# Reading a nanobody interface on a DUF5615 family PIN-like protein

The target is a bacterial DUF5615 family PIN-like protein, and the binder is a nanobody. Both chains are numbered sequentially from their first residue.

Target sequence: MGEPIRFYFDHHVPAAVADGLRRRGIDVLTSTEAGRSRARDLDLVRLSRDEGRVIVTFDEDFLVLAGEVEDHAGIVYCPATKYGIGQLIHALFLVHGVLDVVDMRNHVEFL

Starting nanobody, the first current lead: QVQLQESGGGLVQAGGSLRLSCAASGSLSGFFLTGWYRQAPGKEREFVAGIYIGGSILYADSVKGRFTISRDNDTVYLQMNSLKPEDTAVYYCAAIDFPDEDEDEPYEYWGQGTQVTVSS

A model of the two together, with the target as the first chain:
């Protein structure tokens, strides 16, 4: 199929989730690692689009932005506290195995 | 613990439809993922469609727009339309409990499978 998803984590997503995905061979960049902890949400959407990374976030503001921008690389949204660390890791691992970059373009995947 | 039993498989011509059912011995509402996988001869088992515990639905790209998953209390369905020879496989119902801890392995409950054969 197509090119595999690479993730970009909003700073509220626990680092343990990133670590779990990386142990499973998935490319994850966190906002802390990218030096973007203070960036505006719109800037993050645009930067992640330019880098070809799917945003993972607990923040509903990204859902609003997804409806306002003309183009984004994809967003996975999960309500905060809905799932434990392992559940998030396994759900994102499933998404990574099922959807590719093309599938995620301008798409919001709800967990 | 849950026991799963599939039905509805069979032989169908390309372009046809089948509806699979999976009867569960108990409630499916507590499982993180409930859905369908398939395995073609000589290939690895692959995800087809699933319902997350919160109700969100995920489809594999190869079936999106053609297959529809749905669920009642203790039964999960897969409506398969516009079938292609590439859909030929044993279809498995699954109920999967993802653990809270990263290092724990998922608990998976599987049916015995139902054969779907799509002739050209």
């Amino acid at each position: 199929m197509g090119e595999p998803i690479r993730f970009y984590f909003d700073h509220h997503v626990p680092a343990a989730v990133a670590d779990g995905l990386r142990r499973r061979g998935i490319d994850v960049l966190t906002s802390t690692e990218a030096g973007r902890s203070r960036a505006r949400d719109l800037d993050l959407v645009r930067l992640s689009r330019d880098e070809g990374r799917v945003i993972v976030t607990f923040d509903e503001d990204f859902l609003v932005l997804a409806g306002e921008v003309e183009d984004h690389a994809g967003i996975v949204y999960c309500p905060a506290t809905k799932y434990g660390i392992g559940q998030l890791i396994h759900a994102l691992f499933l998404v990574h195995g099922v959807l590719d970059v093309v599938d995620m373009r301008n798409h919001v995947e709800f967990l | 613990q849950v026991q799963l039993q599939e039905s509805g498989g069979g032989l169908v011509q390309a372009g046809g439809s089948l509806r699979l059912s999976c009867a569960a011995s108990g409630s499916l509402s507590g499982f993180f993922l409930t859905g369908w996988y398939r395995q073609a001869p000589g290939k690895e088992r692959e995800f087809v469609a699933g319902i997350y515990i919160g109700g969100s639905i995920l489809y594999a790209d190869s079936v999106k727009g053609r297959f529809t998953i749905s669920r009642d209390n203790d039964t999960v369905y897969l409506q398969m339309n516009s079938l292609k020879p590439e859909d030929t496989a044993v279809y498995y119902c699954a109920a999967i409990d993802f653990p809270d801890e990263d290092e724990d392995e998922p608990y998976e409950y599987w049916g015995q499978g139902t054969q779907v054969t799509v002739s050209s």

Every structure and every binding outcome below is a computer prediction drawn from modelled interfaces; none has been measured in a laboratory.

## The CDR3 tip and the CDR2 turn

Problem: We begin with E103D, in the binder's CDR3. E103 has no steady contact with the target. The edit keeps the negative charge and shortens the side chain by one carbon. Can so small a change matter here?

Solution: The modelled interface deteriorates sharply, and the starting design remains the current lead. D103 only grazes the target's G86. Elsewhere, the binder's P99 loses its backbone hydrogen bond with Q87 and its packing on H90, while D61 loses its contact with the target's D103. Some contacts are gained too, such as F32 on H90. The contacts don't really explain so large a fall.

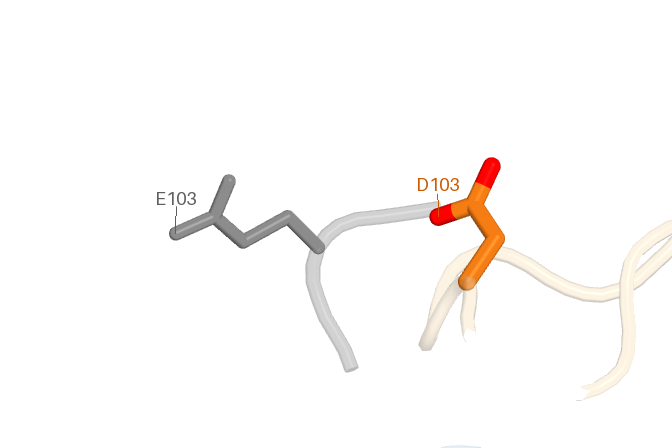
E103D up close, with the old side chain in gray and the new one in orange; no target residue, which would be blue, is near enough to be drawn. Dashes in these pictures mark polar contacts in a single prediction; a bond that most other predictions lack is treated as absent in the text.

Problem: The next step moves to CDR2 with G54R. G54 lies lightly against the target's K82 and Y83. What happens when a bare glycine becomes a long, positively charged arginine beside a lysine?

Solution: The edited design is expected to be a weaker binder, by a plain margin, so the edit is dropped. R54 does gain contact, packing against both K82 and Y83. The likely trouble is charge: arginine and K82 are both positive, and they now sit close together.

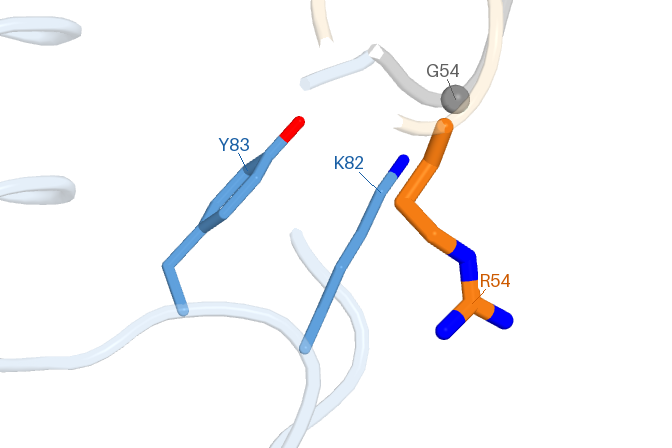
G54R up close, with the target's K82 and Y83.

Problem: Back in CDR3, the edit is P99L. P99 shares a backbone hydrogen bond with the target's Q87 and packs on H90. Does leucine, also hydrophobic, keep the interface going?

Solution: The prediction hardly moves, and the current lead stays. Yet L99 has no steady contact at all, and D102 loses its salt bridge with R23. In exchange, Y52 reaches A91, L58 reaches V95 and I96 reaches H90. Perhaps these gains offset the losses; either way, the contacts of P99 don't look indispensable.

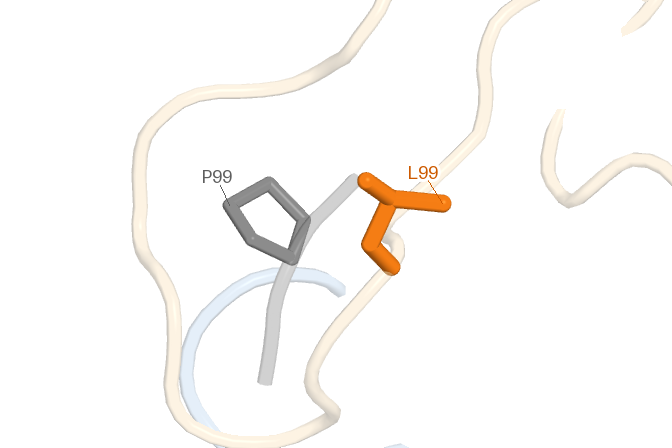
P99L up close, with no target residue near enough to be drawn.

## The hydrophobic patch and the Y83 corner

Problem: Now four edits arrive together: F32M/L33M/L58K/F98K. In the current lead, F32 packs on the target's Y83, Q87 and A91, L33 on L94, L58 on L94, V98 and L99, and F98 on Q87 and H90. Can methionines and lysines take over from these hydrophobic side chains?

Solution: The modelled interface deteriorates badly, and all four edits are set aside. The model no longer settles on a placement for the binder, so there are no new contacts to read. Placing two charged lysines where leucine and phenylalanine met the target is a plausible cause, but this step can't divide the blame.

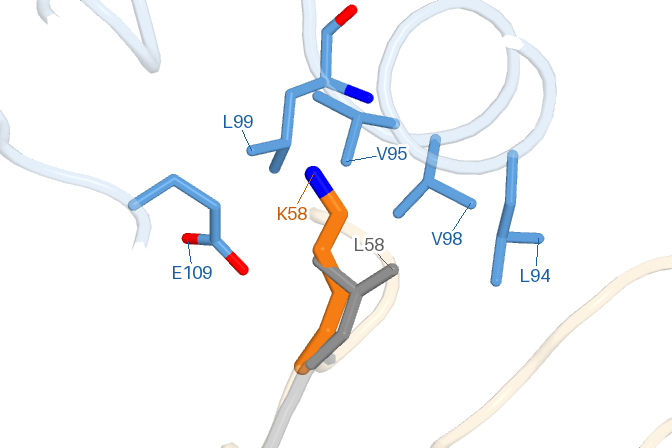
L58K up close, with the target's L94, V95, V98, L99 and E109.

Problem: One of those positions now gets a test of its own, L58T. L58 still packs on the target's L94, V98 and L99. Is threonine, smaller and partly polar, enough for this patch?

Solution: No, according to the model: a much weaker binder is expected, and the current lead keeps L58. Again the placement is too uncertain for contacts to be listed. The probable reason is that threonine offers less hydrophobic surface to a patch made of leucines and a valine.

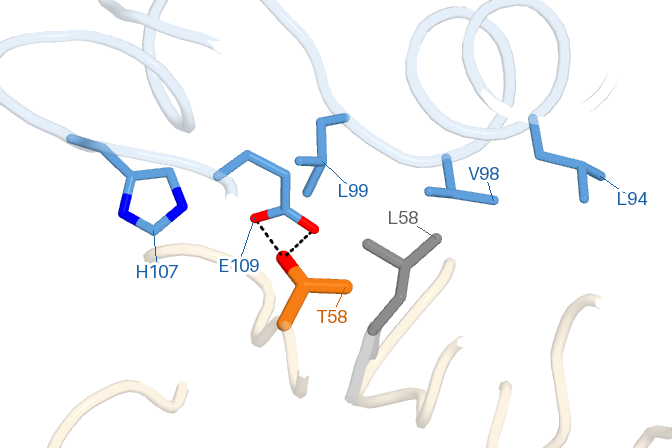
L58T up close, with the target's L94, V98, L99, H107 and E109.

Problem: At the CDR2 turn, the edit is I53P. I53 only brushes the target's Y83. Would proline, compact and rigid, sit better in this corner?

Solution: The interface is predicted to be worse, though not drastically, and I53 stays. The puzzle is that P53 touches more than isoleucine did: it packs on Y83, and its backbone hydrogen-bonds to K82. Contacts are lost at P99 and D61, but similar losses at P99 cost little in the P99L step. The contacts leave this result unexplained.

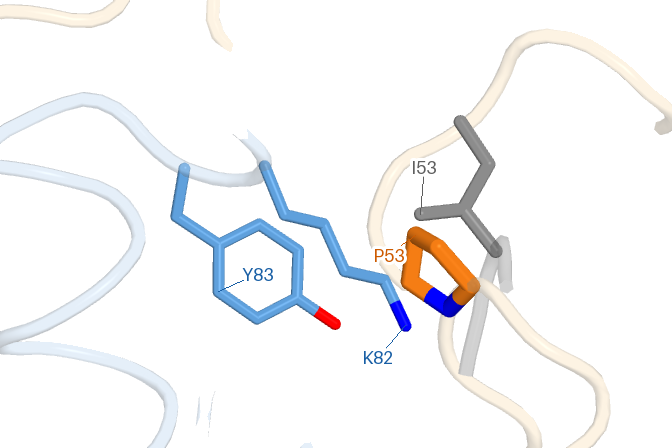
I53P up close, with the target's K82 and Y83.

## The charged stretch of CDR3

Problem: Four edits come at once, S56G/E101K/E103D/D104E. S56, in CDR2, packs on the target's F110. In CDR3, E101 grazes G86, E103 has no steady contact and D104 brushes H90. What might this reshuffling of charge do?

Solution: The modelled interface improves, and all four edits carry forward in a new current lead. K101 packs on G84 and Q87, and its backbone pairs with G86 and Q87. E104 forms a salt bridge with R23 and R24 and packs on I89. G56 keeps only a light touch on F110 and L111. Opposite charges meeting at E104 may well help, but no single edit can claim the credit. Notice that D103, which came with a sharp fall when tried alone, is tolerated in this company.

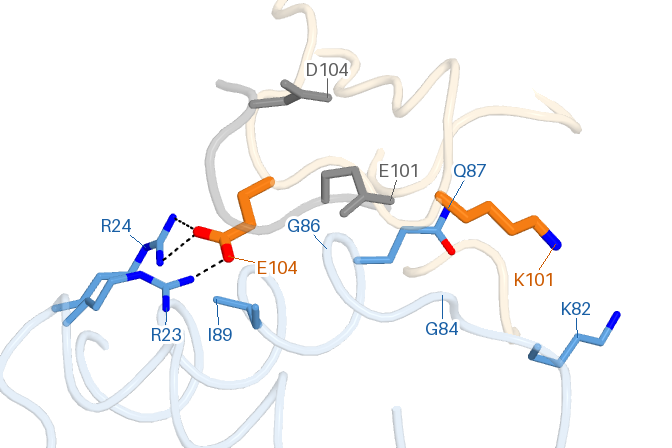
E101K and D104E up close, with the target's R23, R24, K82, G84, G86, Q87 and I89.

Problem: Next comes P106H, near the end of CDR3. P106 barely meets the target's H90. What could histidine offer that proline doesn't?

Solution: The edited design is expected to be a stronger binder, and H106 joins the current lead. It now packs properly on H90, and K101 picks up a backbone hydrogen bond with I85. A likely reason is that histidine brings a flat aromatic ring to face another histidine.

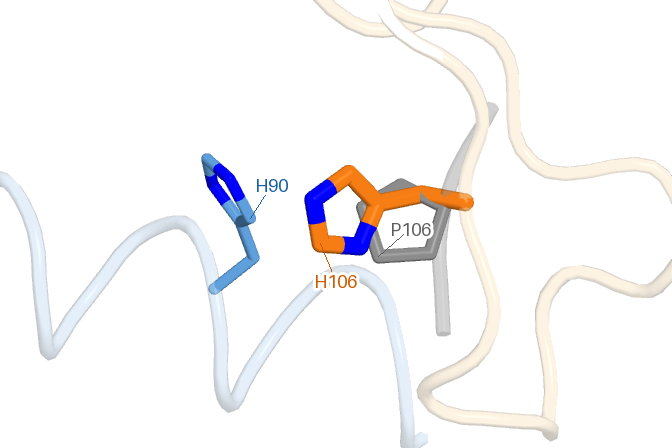
P106H up close, with the target's H90.

Problem: With K101 now in place, the edit is K101H. K101 packs on the target's G84 and Q87, and its backbone hydrogen-bonds with I85, G86 and Q87. Does the interface need the lysine side chain?

Solution: The forecast is essentially level, so K101 stays. H101 keeps the backbone bonds with G86 and Q87, packs on Q87 and adds a side-chain hydrogen bond to it, while the contacts with G84 and I85 go. The backbone bonds that survive may matter more than the side chain.

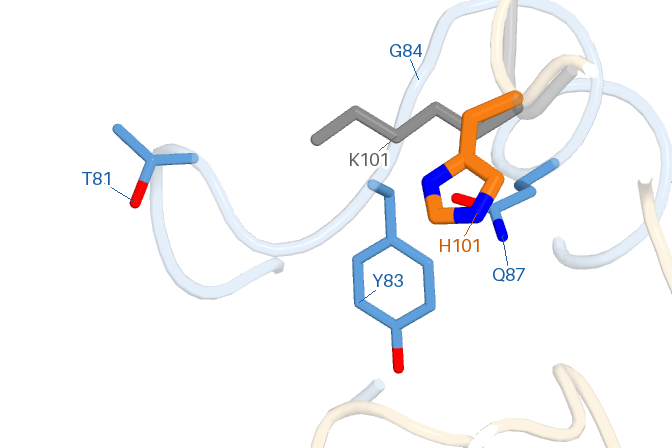
K101H up close, with the target's T81, Y83, G84 and Q87.

## The CDR2 turn and the CDR3 tip, revisited

Problem: I53 is now packed on the target's Y83, and the edit is I53V. Does trimming one carbon from this hydrophobic side chain cost anything?

Solution: Nothing noticeable is predicted, and the current lead is kept. V53 packs on Y83 just as isoleucine does. Both are branched and hydrophobic, which probably explains why they are interchangeable here.

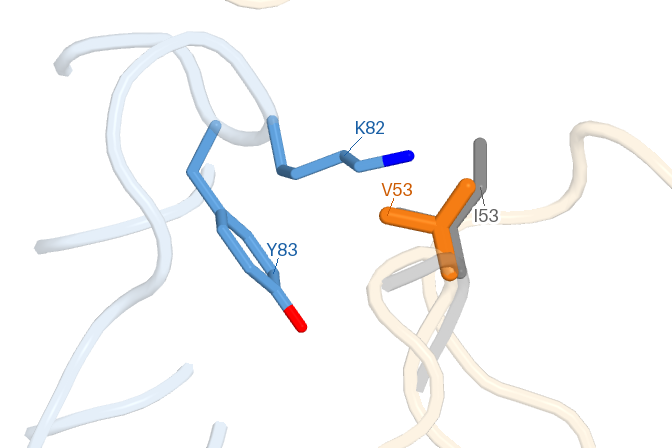
I53V up close, with the target's K82 and Y83.

Problem: K101G asks the earlier question more bluntly. K101 packs on the target's G84 and Q87 and makes backbone hydrogen bonds with I85, G86 and Q87. What is left if the side chain goes altogether?

Solution: Nearly everything, it seems: predicted binding is unchanged, and K101 remains by default. G101 loses the packing but keeps all three backbone bonds, while L33 and Y52 gain contact with L94. Taken with the histidine result, this suggests that the position works mainly through its backbone.

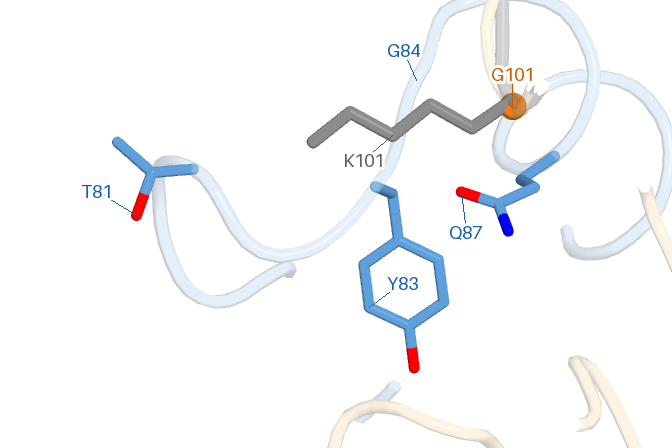
K101G up close, with the target's T81, Y83, G84 and Q87.

Problem: The edit D103N removes a negative charge at the CDR3 tip while barely altering size. The binder's D103 just grazes the target's G86. Is the charge doing any work?

Solution: Apparently very little, since the model sees no real difference and the current lead stands. N103 grazes G86 in the same way. With so slight a contact, there is probably not much for the charge to act on.

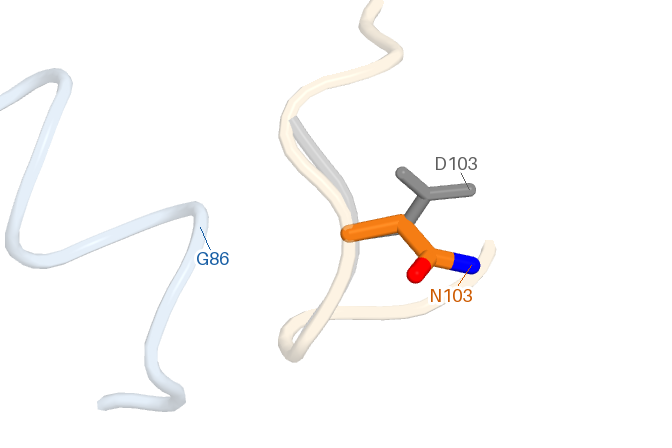
D103N up close, with the target's G86.

## Between CDR2 and CDR3

Problem: Another group follows, G55V/I96S/K101Q/E104W. G55 brushes the target's Y83 and I96 brushes H90. K101 packs on G84 and Q87, with backbone bonds to I85, G86 and Q87, and E104 holds its salt bridge with R23 and R24 while packing on I89. Which of these roles can be spared?

Solution: Not all of them together: the modelled interface collapses, and none of the edits is kept. No reliable placement emerges, so the new contacts are unknown. Tryptophan carries no charge and can't replace E104's salt bridge, which may be part of the story, but the four edits are not separated.

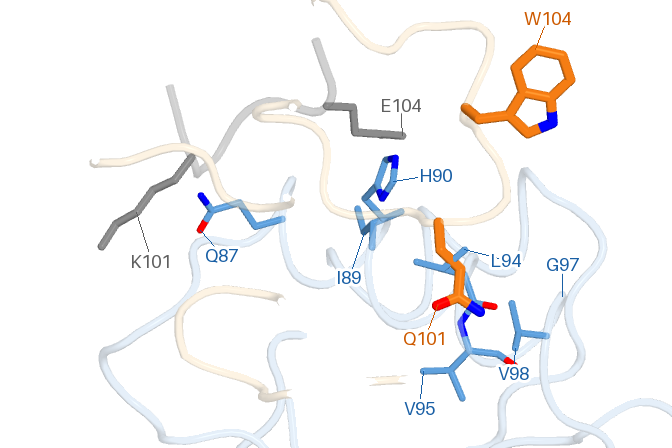
K101Q and E104W up close, with the target's Q87, I89, H90, L94, V95, G97 and V98.

Problem: L58 returns, this time as L58D. It packs on the target's L94, V98 and L99. Can a negative charge live in this patch?

Solution: The prediction falls steeply, and L58 stays in the current lead. The model can't place this variant with confidence either. Aspartate is small and charged, a poor match for hydrophobic neighbours, and that inference also fits the threonine result.

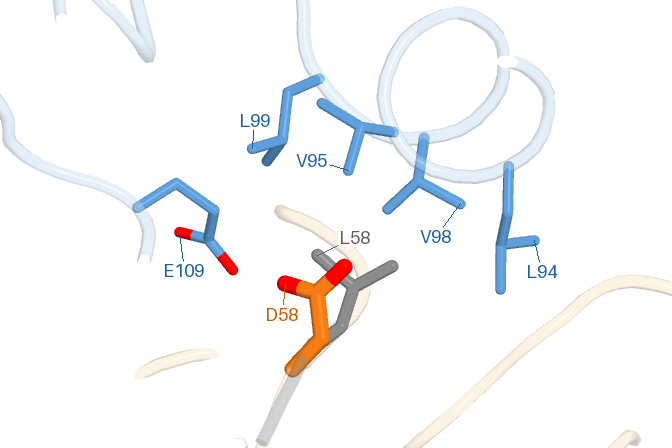
L58D up close, with the target's L94, V95, V98, L99 and E109.

Problem: Consider F98H in CDR3. F98 packs on the target's G86, Q87 and H90. Is it wise to trade a purely hydrophobic ring for a more polar one?

Solution: Here the trade pays: the modelled interface improves, and H98 enters the current lead. It still packs on Q87 and H90, and it adds a hydrogen bond to H90. Losing contact with G86 seems a fair price. Histidine probably suits the spot because it is both aromatic and polar.

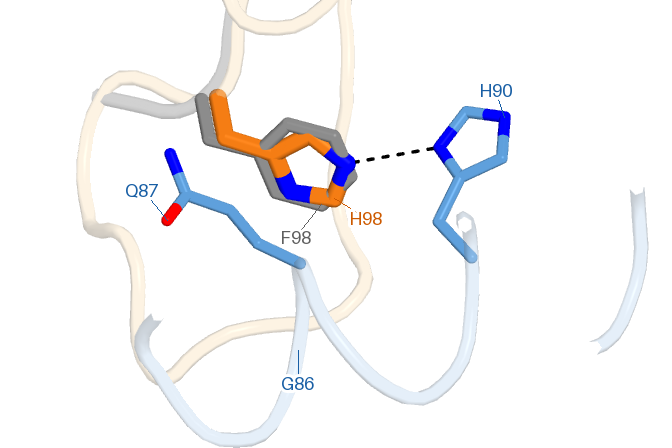
F98H up close, with the target's G86, Q87 and H90.

## CDR1 and the edge of CDR2

Problem: The next step combines F32D/Y52F/I53W/H98T. F32 packs on the target's Y83, Q87, H90 and A91, Y52 on Y83, A91 and L111, and I53 on Y83. H98 packs on Q87 and H90 and hydrogen-bonds to H90. Do bigger rings in CDR2 make up for smaller, polar residues at 32 and 98?

Solution: Far from it, as a much weaker binder is expected and the current lead is untouched. F52 packs on A91, L94, V95 and L111, and W53 on K82 and Y83, so CDR2 keeps good contact. D32, however, is left with Q87 alone, through packing and a hydrogen bond, and T98 also packs only on Q87. The lost aromatic contacts are the likelier culprits, though the step doesn't prove it.

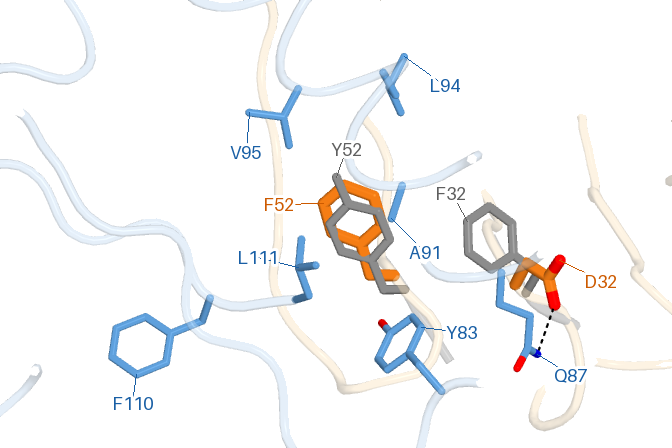
Y52F and F32D up close, with the target's Y83, Q87, A91, L94, V95, F110 and L111.

Problem: At the edge of CDR2, the edit is Y59R. Y59 lies lightly against the target's V98 and L99. Does a positive charge upset this margin?

Solution: The outlook is flat, and Y59 is retained. R59 touches V98 and L99 as lightly as before, and I96 gains packing on H90. A residue that contributes so little can probably be changed cheaply.

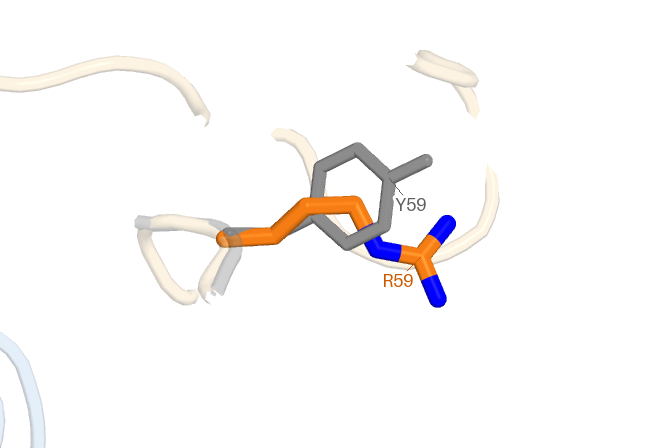
Y59R up close, with no target residue near enough to be drawn.

Problem: Finally, F32 is changed alone, as F32N. It packs on the target's Y83, Q87, H90 and A91. Can a small polar side chain hold that central place?

Solution: The modelled interface deteriorates severely, and F32 stays. No dependable placement remains from which to read contacts. Asparagine lacks the broad aromatic surface that phenylalanine offers, which is the likely reason.

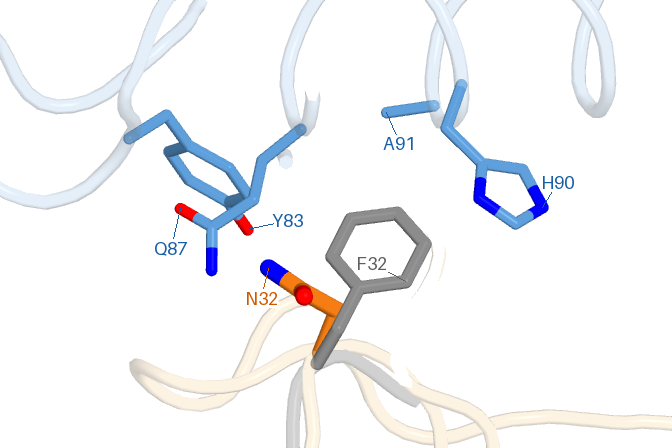
F32N up close, with the target's Y83, Q87, H90 and A91.

The best design overall is therefore the lead set by F98H. It carries S56G, E101K, E103D, D104E, P106H and F98H, and is predicted to be a much stronger binder than the start.

Final design: QVQLQESGGGLVQAGGSLRLSCAASGSLSGFFLTGWYRQAPGKEREFVAGIYIGGGILYADSVKGRFTISRDNDTVYLQMNSLKPEDTAVYYCAAIDHPDKDDEEHYEYWGQGTQVTVSS

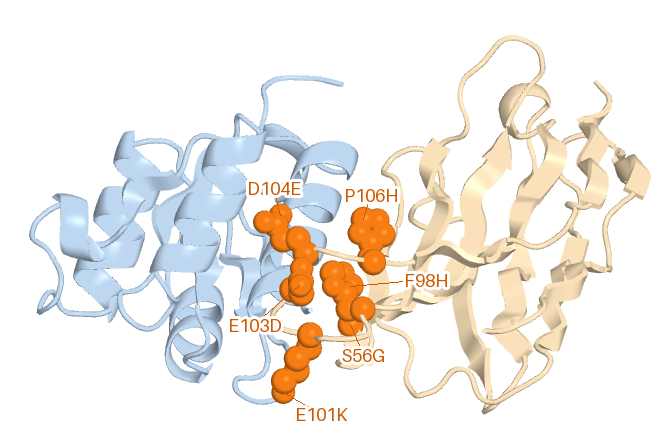
The whole final complex, with the target in pale blue, the binder in pale orange and the side chains that differ from the start shown as orange spheres.

## What this target wants from a binder

The predictions favor a hydrophobic core with polar and charged contacts around it. At 58, keep leucine against the target's L94, V98 and L99: threonine and aspartate each fail alone, and lysine fails within a group. At 32, keep phenylalanine over Y83, Q87, H90 and A91. Asparagine fails alone, while methionine and aspartate appear only in failing groups. L33 and F47 also pack on L94, but L33 changes only within a group and F47 is never tested.

Near H90, the predictions favor histidine at 98 and 106, over phenylalanine and proline respectively. At 104, a glutamate can pair with R23 and R24; this is promising, though it arrives with three other edits.

Position 101 accepts lysine, histidine or glycine, so preserve its backbone contacts first. At 53, isoleucine and valine serve equally, while proline does worse. At 54, avoid a positive charge beside K82. Position 103 teaches caution: aspartate hurts in the starting design, yet sits comfortably in the final one, where asparagine does as well. An edit is always judged in the company it keeps.